The target is a bacterial PIN domain-containing protein.

Target sequence: MPGITFDAGGLIAVDRHERRITVLLARASETRARVTIPASVLAQAIRKPERQVRLARLIRQPTTDVIDLDRVDATHVGRLLAVSGTADIVDAHVVVCARRAHQRVVTSDPDDLLRLDPSLEVLVV

Starting nanobody, numbered sequentially along the chain: DVQLVESGGGLVQPGGSLRLSCAYSGSTSNIKFMDWYRQAPGKERELVAGIGIGDGNYADSTNYADSVKGRFTISRDSAKNTVYLQMNSLKPEDTAVYYCNAFALVGIDLYDYWGQGTQVTVSS

Predicted structure:
Amino acid sequence: MPGITFDAGGLIAVDRHERRITVLLARASETRARVTIPASVLAQAIRKPERQVRLARLIRQPTTDVIDLDRVDATHVGRLLAVSGTADIVDAHVVVCARRAHQRVVTSDPDDLLRLDPSLEVLVV
Amino acid sequence: DVQLVESGGGLVQPGGSLRLSCAYSGSTSNIKFMDWYRQAPGKERELVAGIGIGDGNYADSTNYADSVKGRFTISRDSAKNTVYLQMNSLKPEDTAVYYCNAFALVGIDLYDYWGQGTQVTVSS
Repeated sequence: MPGITFDAGGLIAVDRHERRITVLLARASETRARVTIPASVLAQAIRKPERQVRLARLIRQPTTDVIDLDRVDATHVGRLLAVSGTADIVDAHVVVCARRAHQRVVTSDPDDLLRLDPSLEVLVV
Repeated sequence: DVQLVESGGGLVQPGGSLRLSCAYSGSTSNIKFMDWYRQAPGKERELVAGIGIGDGNYADSTNYADSVKGRFTISRDSAKNTVYLQMNSLKPEDTAVYYCNAFALVGIDLYDYWGQGTQVTVSS
């Protein structure tokens, strides 16, 4: 079963215990859906990790994959930015991870992601 | 699939009251929240009030935009599959098209269903 990829807005919603993301995560846990978090997204969402207990719990789940921005993905990100004429490395990393995993992106603001890839499937929270 | 039918909009004087209704039908067992949004000309659609549906942890829990707290009340009649927005002490800035929204979760898929909207005009 395909899972979900988070962007920073999605993780911030988790941190804030927002109602839409809370019901989504409960369902993802029940169905053991895979969760993908690009490590670059963590840099945007984490500030005081000792107080962000909901993010810490999500990251530790055995069904959560945290994906580094390694040399291969950095190349894919760079090519995507060049083709799209944009500069947001983290959004591009989200798109690269979601494409590879065949996952929908959980986001609070899909516009920038859809500029990078108009065919991207999104779950707006 | 979920169908939403709004009613109750109209023209009212400042200080007056209206009650909006939203009847929902179809595949309703997956609905988690029923919300009212509004959109004034030239403005973004904004959440006005929401209510939790079903028998889970969020059942009947309500939330309101700050601009309407104390004046608007959201409620539901589960026997009639209908959500209401009681709008009291109406002001000209409440003028907008009001939309009913159903938020549903099927597996890990999110669905938003929207009604056609109903016009509320507050004018002397």

Nothing here rests on measurement: every structure and every effect on binding is a prediction.

Q: The starting design is the first reference, and its L110, in CDR3, rests against target L123. If we swap in L110E, is the binder predicted to hold on any differently?

A: Yes, it is predicted to lose much of its hold, so the change is dropped. No reliable binding arrangement emerges. A likely reason is that a charged carboxylate is costly to bury against a nonpolar side chain.

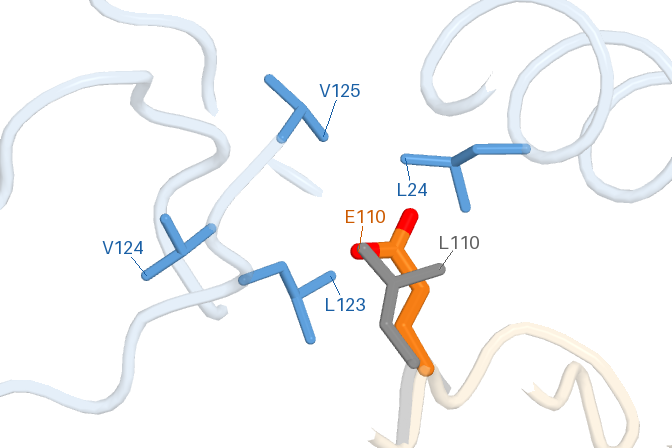
L110E laid onto the reference pose near target L24, L123, V124 and V125, with the old side chain gray, the new one orange and target residues blue. The close-ups each come from a single predicted structure, whose polar contacts are dashed; the text counts only contacts that most of the models share.

Q: Binder D112, in CDR3, forms a salt bridge with target R20. Assume D112W is introduced. Is binding predicted to drop?

A: Yes, it is predicted to drop steeply, and D112 stays. The variant cannot be placed on the target with confidence. Tryptophan removes the charge that pairs with the arginine and adds considerable bulk, and either could be responsible.

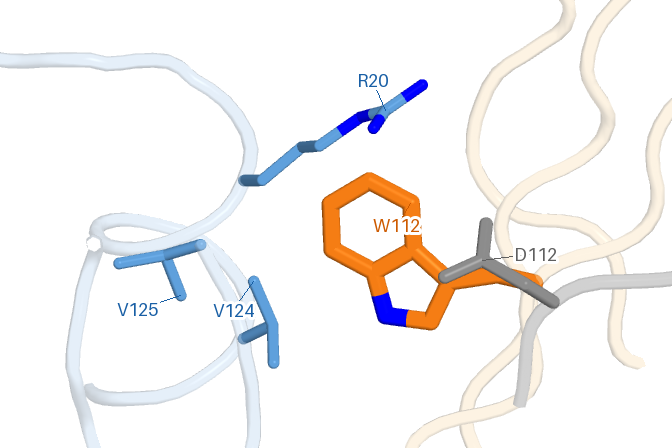
D112W with target R20, V124 and V125.

Q: Binder G50, in CDR2, only grazes target R19. Is G50S predicted to help, hurt or be neutral?

A: It hurts predicted binding badly and is discarded. There is no dependable model of the new contacts. Even a small side chain may crowd this spot, or the backbone may need glycine's flexibility.

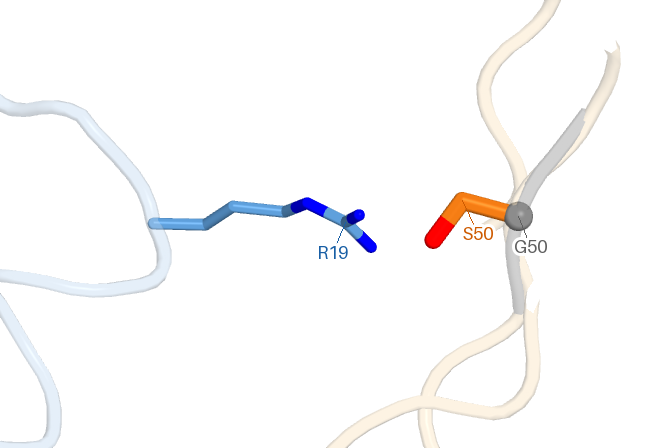
G50S laid onto the reference pose, with target R19.

Q: The backbone of binder G107, in CDR3, hydrogen-bonds to target R27. Classify G107R as predicted to be affinity-enhancing, affinity-reducing or neutral.

A: It is predicted to be affinity-reducing, so the reference stands. How the variant sits is uncertain, but a new positive charge beside target R27 plausibly causes repulsion.

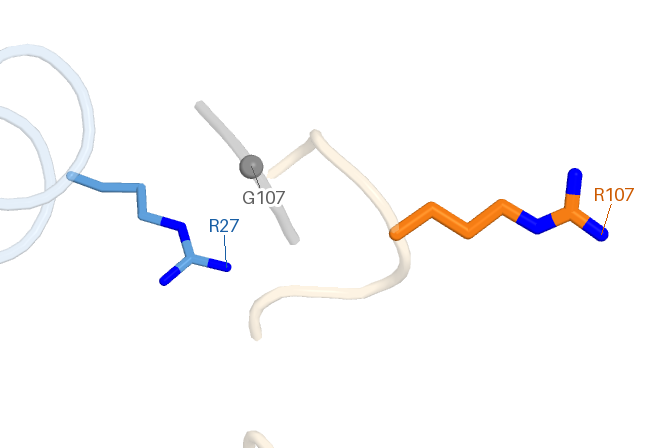
G107R laid onto the reference pose, with target R27.

Q: Binder N57, in CDR2, has no consistent contact with the target. With N57E swapped in, does the modelled hold differ?

A: Yes, the modelled hold improves, and this variant becomes the reference. E57 finds no lasting partner either, and the hydrogen bond from binder G107 to target R27 disappears. The contacts do not explain the gain.

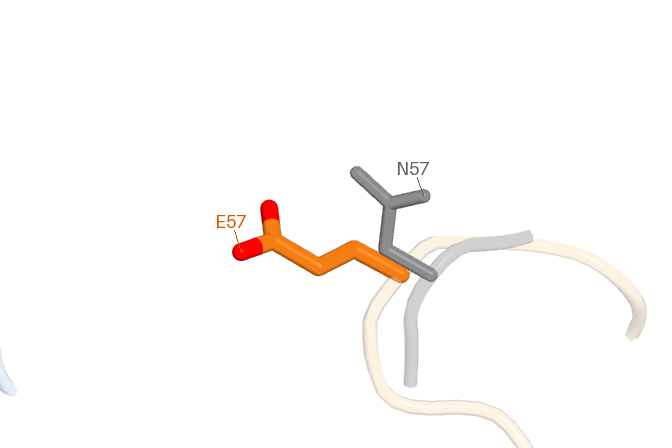
N57E, with no target residue close enough to draw.

Q: Binder F103, in CDR3, lies against target R20. Suppose F103Y is introduced. Is binding expected to fall?

A: Yes, a large fall is expected, and F103 stays. No trustworthy pose is found. Tyrosine adds only a hydroxyl, which suggests that this site tolerates little extra size or polarity.

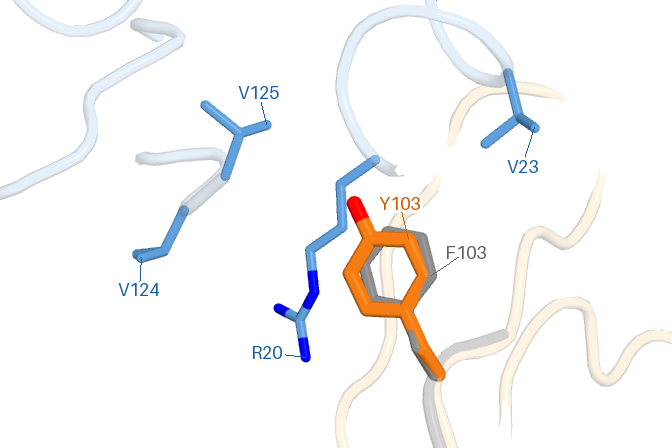
F103Y laid onto the reference pose, with target R20, V23, V124 and V125.

Q: Binder F33, in CDR1, touches target R19 and V23, while binder Y58, in CDR2, covers target R19, T22 and V23. Rate the predicted effect of F33Q/Y58E: helps, hurts or neutral?

A: It hurts greatly in the prediction, and neither change is kept. The binder's placement becomes uncertain. Two aromatic rings give way to polar groups that probably cover this target helix poorly, though their separate effects are unknown.

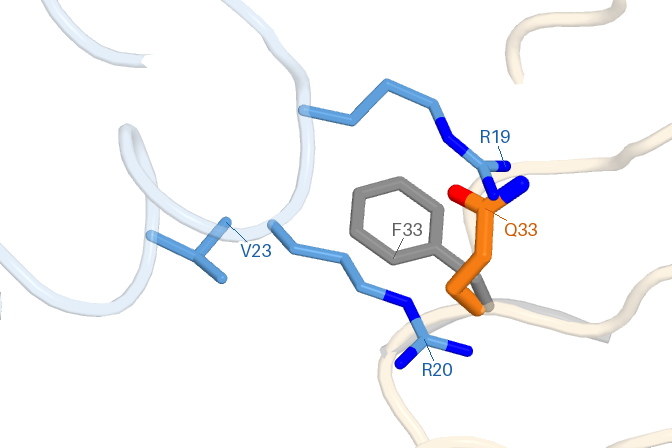
F33Q laid onto the reference pose, with target R19, R20 and V23.

Q: Y58S alone replaces the binder ring that covers target R19, T22 and V23. Is computed affinity enhanced, reduced or unchanged?

A: Computed affinity is sharply reduced, and Y58 stays. The variant has no convincing position on the target. Serine retains a hydroxyl but lacks the ring, so the ring's reach and broad surface are probably what matter.

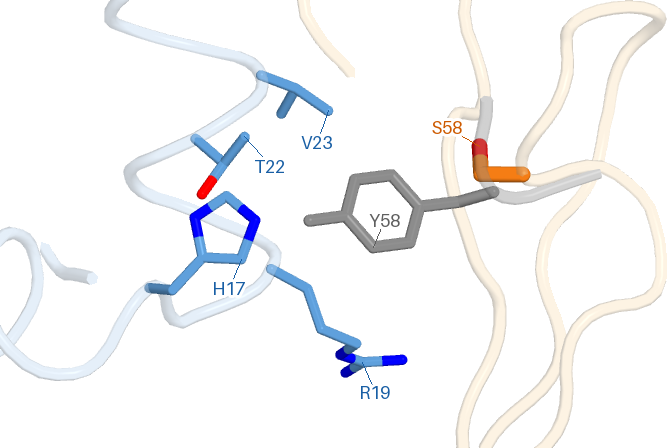
Y58S laid onto the reference pose, with target H17, R19, T22 and V23.

Q: Binder I108, in CDR3, nestles among target P2, G3, L24, R27 and A28. If we swap in I108Q, does the predicted hold change?

A: Yes, it is predicted to loosen, so the change is rejected. The binder shifts, and Q108 makes only a backbone hydrogen bond to target R27. Binder F33 and D35 gain contact with target R20, but binder Y58 leaves target T22 and binder L105 leaves target V23. One like-charge pairing, binder K32 with target R27, gives way to another, binder E44 with target D109. A polar amide seems poorly suited to this largely nonpolar patch.

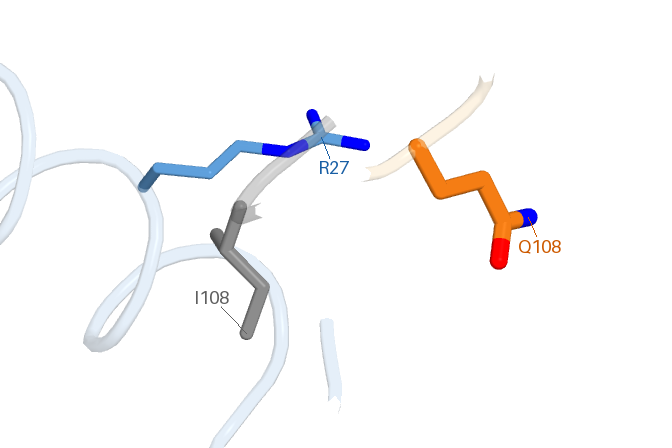
I108Q with target R27, the reference binder laid onto the variant's pose.

Q: Binder K32, in CDR1, sits near the like charge of target R27, and binder L110 touches target L24 and L123. Assume K32I/L110F is introduced. Is binding predicted to drop?

A: Yes, it is predicted to drop, and the pair is set aside. I32 meets target V23, while F110 keeps the leucine's partners. Binder framework residue N63 settles against target R19, and binder Y58 loses target T22. These contacts neither clearly explain the loss nor assign it to one change.

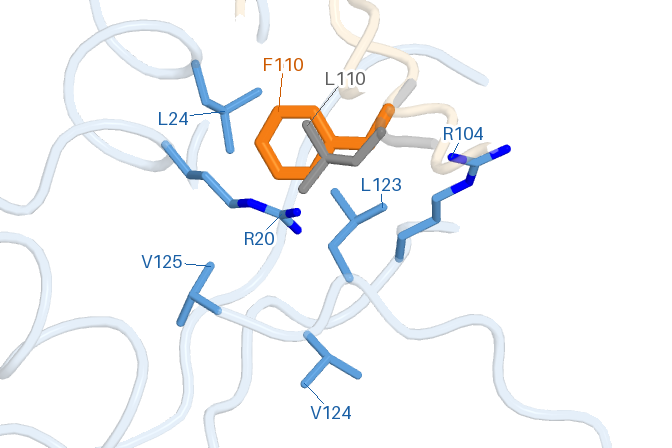
L110F with target R20, L24, R104, L123, V124 and V125.

Q: Binder I108 contacts target P2, G3, L24, R27 and A28. Does I108L help, hurt or make no difference to predicted binding?

A: It is predicted to help, and joins N57E in the reference. L108 keeps target L24, R27 and A28 and trades P2 and G3 for M1. Binder G107 regains its backbone hydrogen bond to target R27, while binder N101 loses a hydrogen bond to target R20. Leucine stays nonpolar but branches farther from the backbone, which may let the loop fit more comfortably.

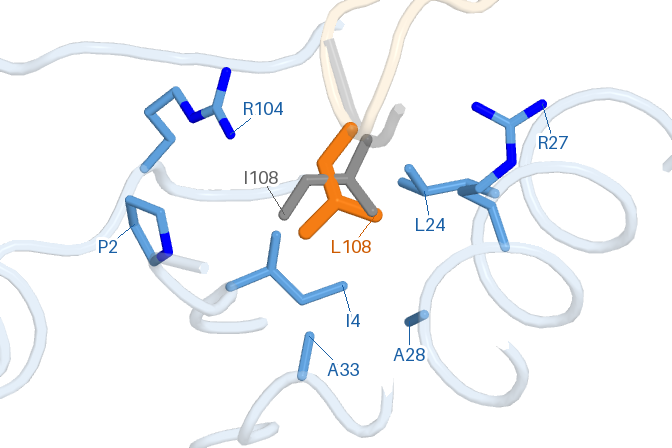
I108L with target P2, I4, L24, R27, A28, A33 and R104.

Q: Binder D35, in CDR1, forms a salt bridge with target R19, and binder Y58 lies over target R19, T22 and V23. Classify the prediction for D35A/Y58R: affinity-enhancing, affinity-reducing or neutral?

A: The prediction is strongly affinity-reducing, and both changes are dropped. The new contacts cannot be read reliably. Removing a negative charge and adding a positive one near target R19 is probably unfavorable, as is losing the ring, but the contributions cannot be separated.

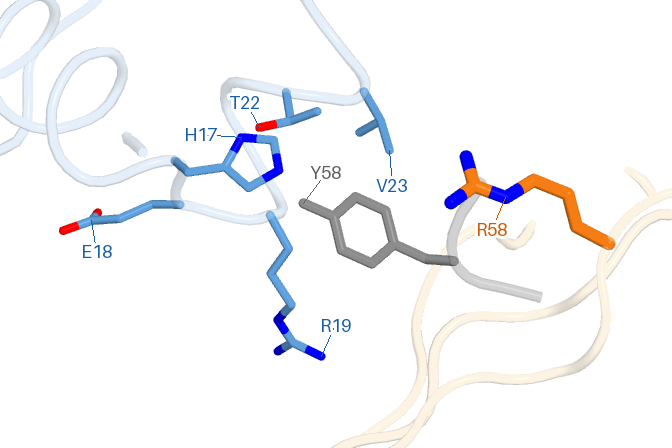
Y58R laid onto the reference pose, with target H17, E18, R19, T22 and V23.

Q: Binder F33 rests on target R19 and V23, and binder F103 on target R20. With F33L/F103Y swapped in, is the hold expected to differ?

A: Yes, a far weaker hold is expected, so both phenylalanines stay. L33 touches target R19, R20 and V23, while Y103 touches R20 and V23 and hydrogen-bonds to the R20 backbone. Binder K32 moves from target R27 to V23 and binder N63 meets target R19, but binder Y58 loses target R19 and V23. That loss may outweigh the new contacts. Since F103Y fares badly alone, F33L cannot be judged.

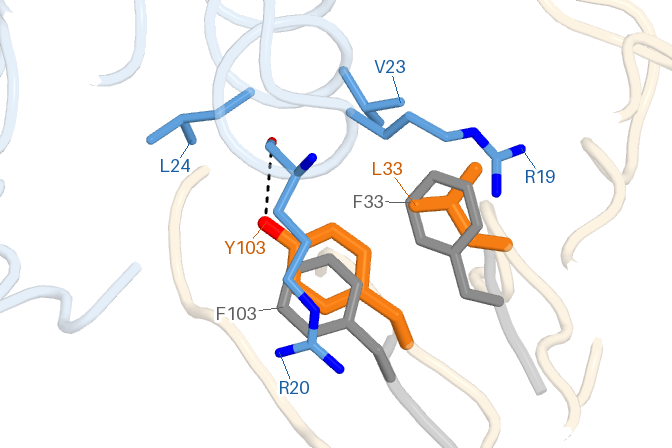
F33L/F103Y with target R19, R20, V23 and L24.

Q: Binder K32 remains near target R27, and binder L110 touches target L123. Suppose K32Q/L110F is introduced. Is binding predicted to fall?

A: No, it is predicted to rise, and both changes enter the reference. Q32 only brushes target V23 and R27, while F110 spreads across target R20, L24, L123 and V125. Binder E57 gains a hydrogen bond to target H17, and binder L108 reaches target G3. Less repulsion and broader packing may both contribute. The contrast with K32I/L110F could reflect position 32 or the leucine now at 108, so F110 cannot take sole credit.

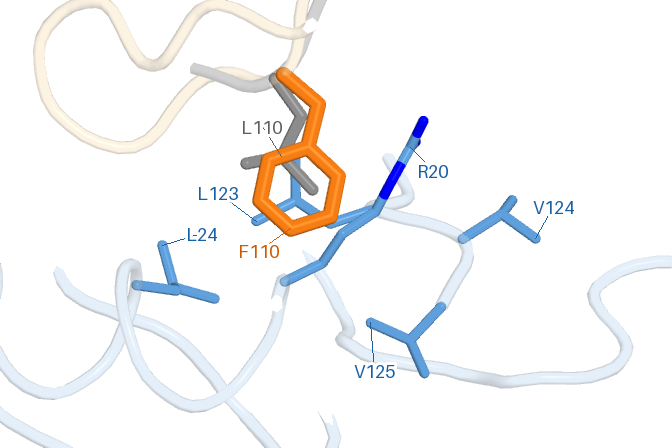
L110F with target R20, L24, L123, V124 and V125.

Q: In CDR3, binder L105 lies along target V23, L24 and R27, with a backbone hydrogen bond to R27. Binder L108 touches target M1, G3, L24, R27 and A28. Rate the predicted effect of L105V/L108I: helps, hurts or neutral?

A: It hurts predicted binding severely, and both leucines stay. V105 touches only target R27, and I108 sits against target P2, G3, A28 and A33. Binder Q32 gains packing with target V23, but binder E57 and G107 lose their hydrogen bonds, and F110 leaves target R20. Neither new residue reaches target L24, suggesting that this beta-branched pair covers the helix less well.

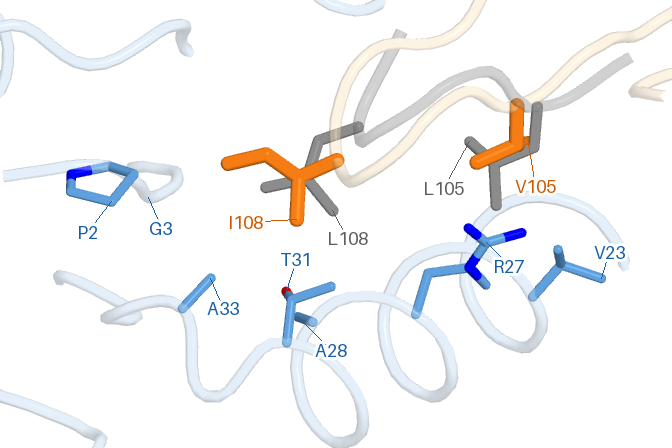
L105V/L108I with target P2, G3, V23, R27, A28, T31 and A33.

Q: Binder E57 hydrogen-bonds to target H17. Is E57L computed to be affinity-enhancing, affinity-reducing or neutral?

A: It is computed to be roughly neutral, and the reference keeps E57. L57 makes only glancing contact with target T22, so the hydrogen bond appears to be dispensable.

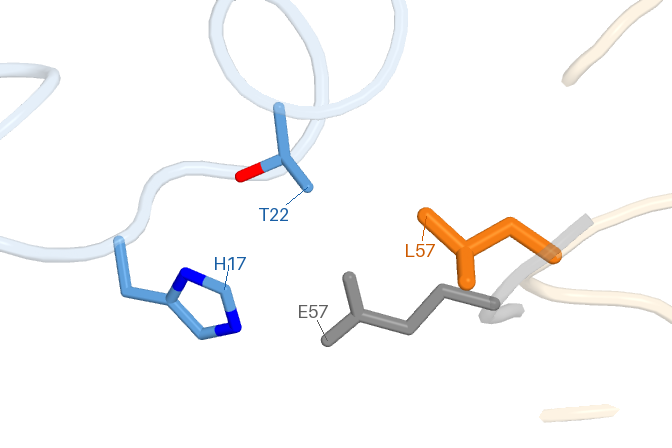
E57L with target H17 and T22.

Q: Binder F103 leans on target R20. If we swap in F103W, does the modelled hold change?

A: Yes, the modelled hold weakens, and F103 stays. W103 touches target R20 and V23. Binder Q32 gains packing with target V23, and binder F33 and D35 engage target R20, but binder F110 loses it. The larger ring may disturb the packing around this arginine, consistent with tyrosine's poor showing.

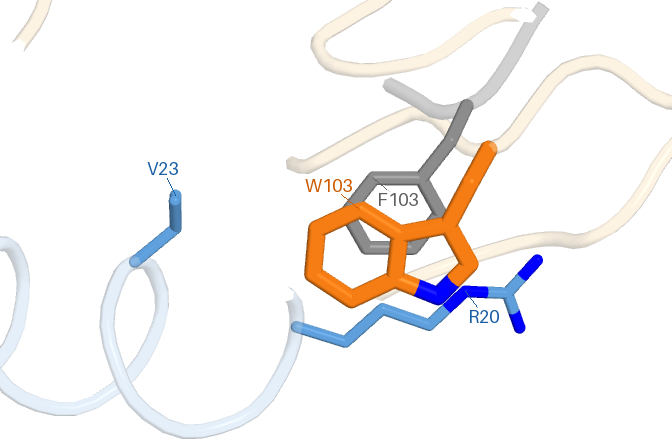
F103W with target R20 and V23.

Q: Binder Y58 covers target R19, T22 and V23, and the backbone of binder G107 hydrogen-bonds to target R27. Assume Y58F/G107M is introduced. Is binding predicted to drop?

A: No, it is predicted to rise, making this variant the reference. F58 keeps the same partners, so the hydroxyl seems unnecessary. M107 retains the backbone bond and adds contact with target M1, while binder L108 loses target G3. Methionine may supply packing without arginine's charge, but neither change is tested alone.

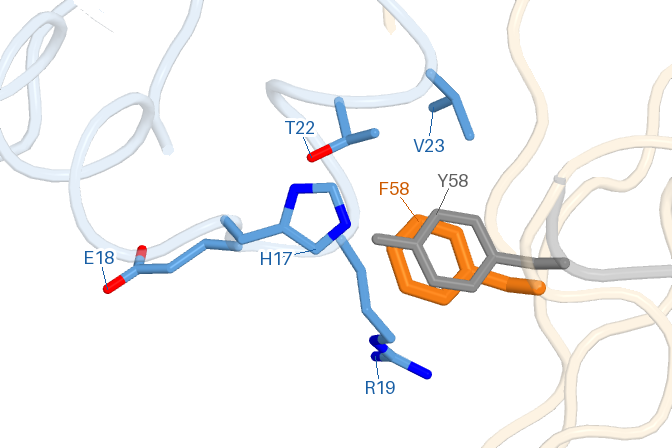
Y58F with target H17, E18, R19, T22 and V23.

The best design overall carries K32Q/N57E/Y58F/G107M/I108L/L110F. It is predicted to bind far better than the start, and its interface is modelled with confidence.

Final sequence: DVQLVESGGGLVQPGGSLRLSCAYSGSTSNIQFMDWYRQAPGKERELVAGIGIGDGEFADSTNYADSVKGRFTISRDSAKNTVYLQMNSLKPEDTAVYYCNAFALVMLDFYDYWGQGTQVTVSS

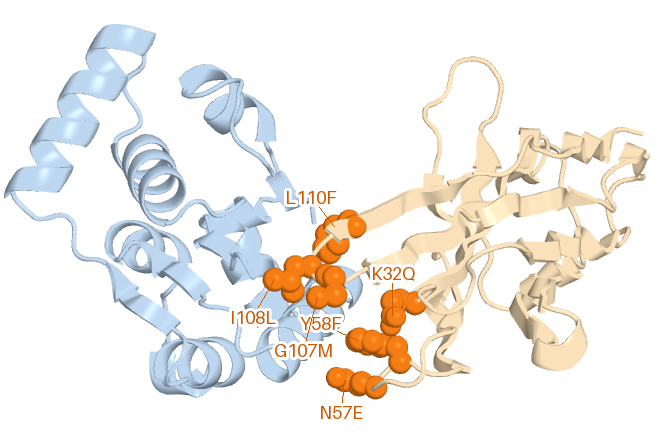
The final complex, with the target pale blue, the binder pale orange and the side chains that differ from the start as orange spheres.

The predictions favor a binder that covers the target helix from R19 to A28 with nonpolar side chains and meets target arginines with acidic ones. Binder D35, D112 and D109 pair with target R19, R20 and R104, respectively. Phenylalanines at binder positions 33, 58 and 103 cover target R19, R20, T22 and V23, and leucines at 105 and 108 continue over target L24, R27 and A28. Binder F110 extends to target L123 through V125, and binder M107 reaches target M1, though these two, like the uncharged Q32, are favored only as parts of paired changes. Binder position 57 accepts glutamate or leucine about equally.

The predictions disfavor binder changes that remove the ring at 58, put glutamine at 108 or glutamate at 110, or bring positive charge near the target's arginines. They also argue against enlarging G50 or F103, replacing D112 with a bulky neutral residue, and making 105 and 108 both beta-branched. Added contacts alone are a poor guide, because several variants gain them and still lose predicted affinity.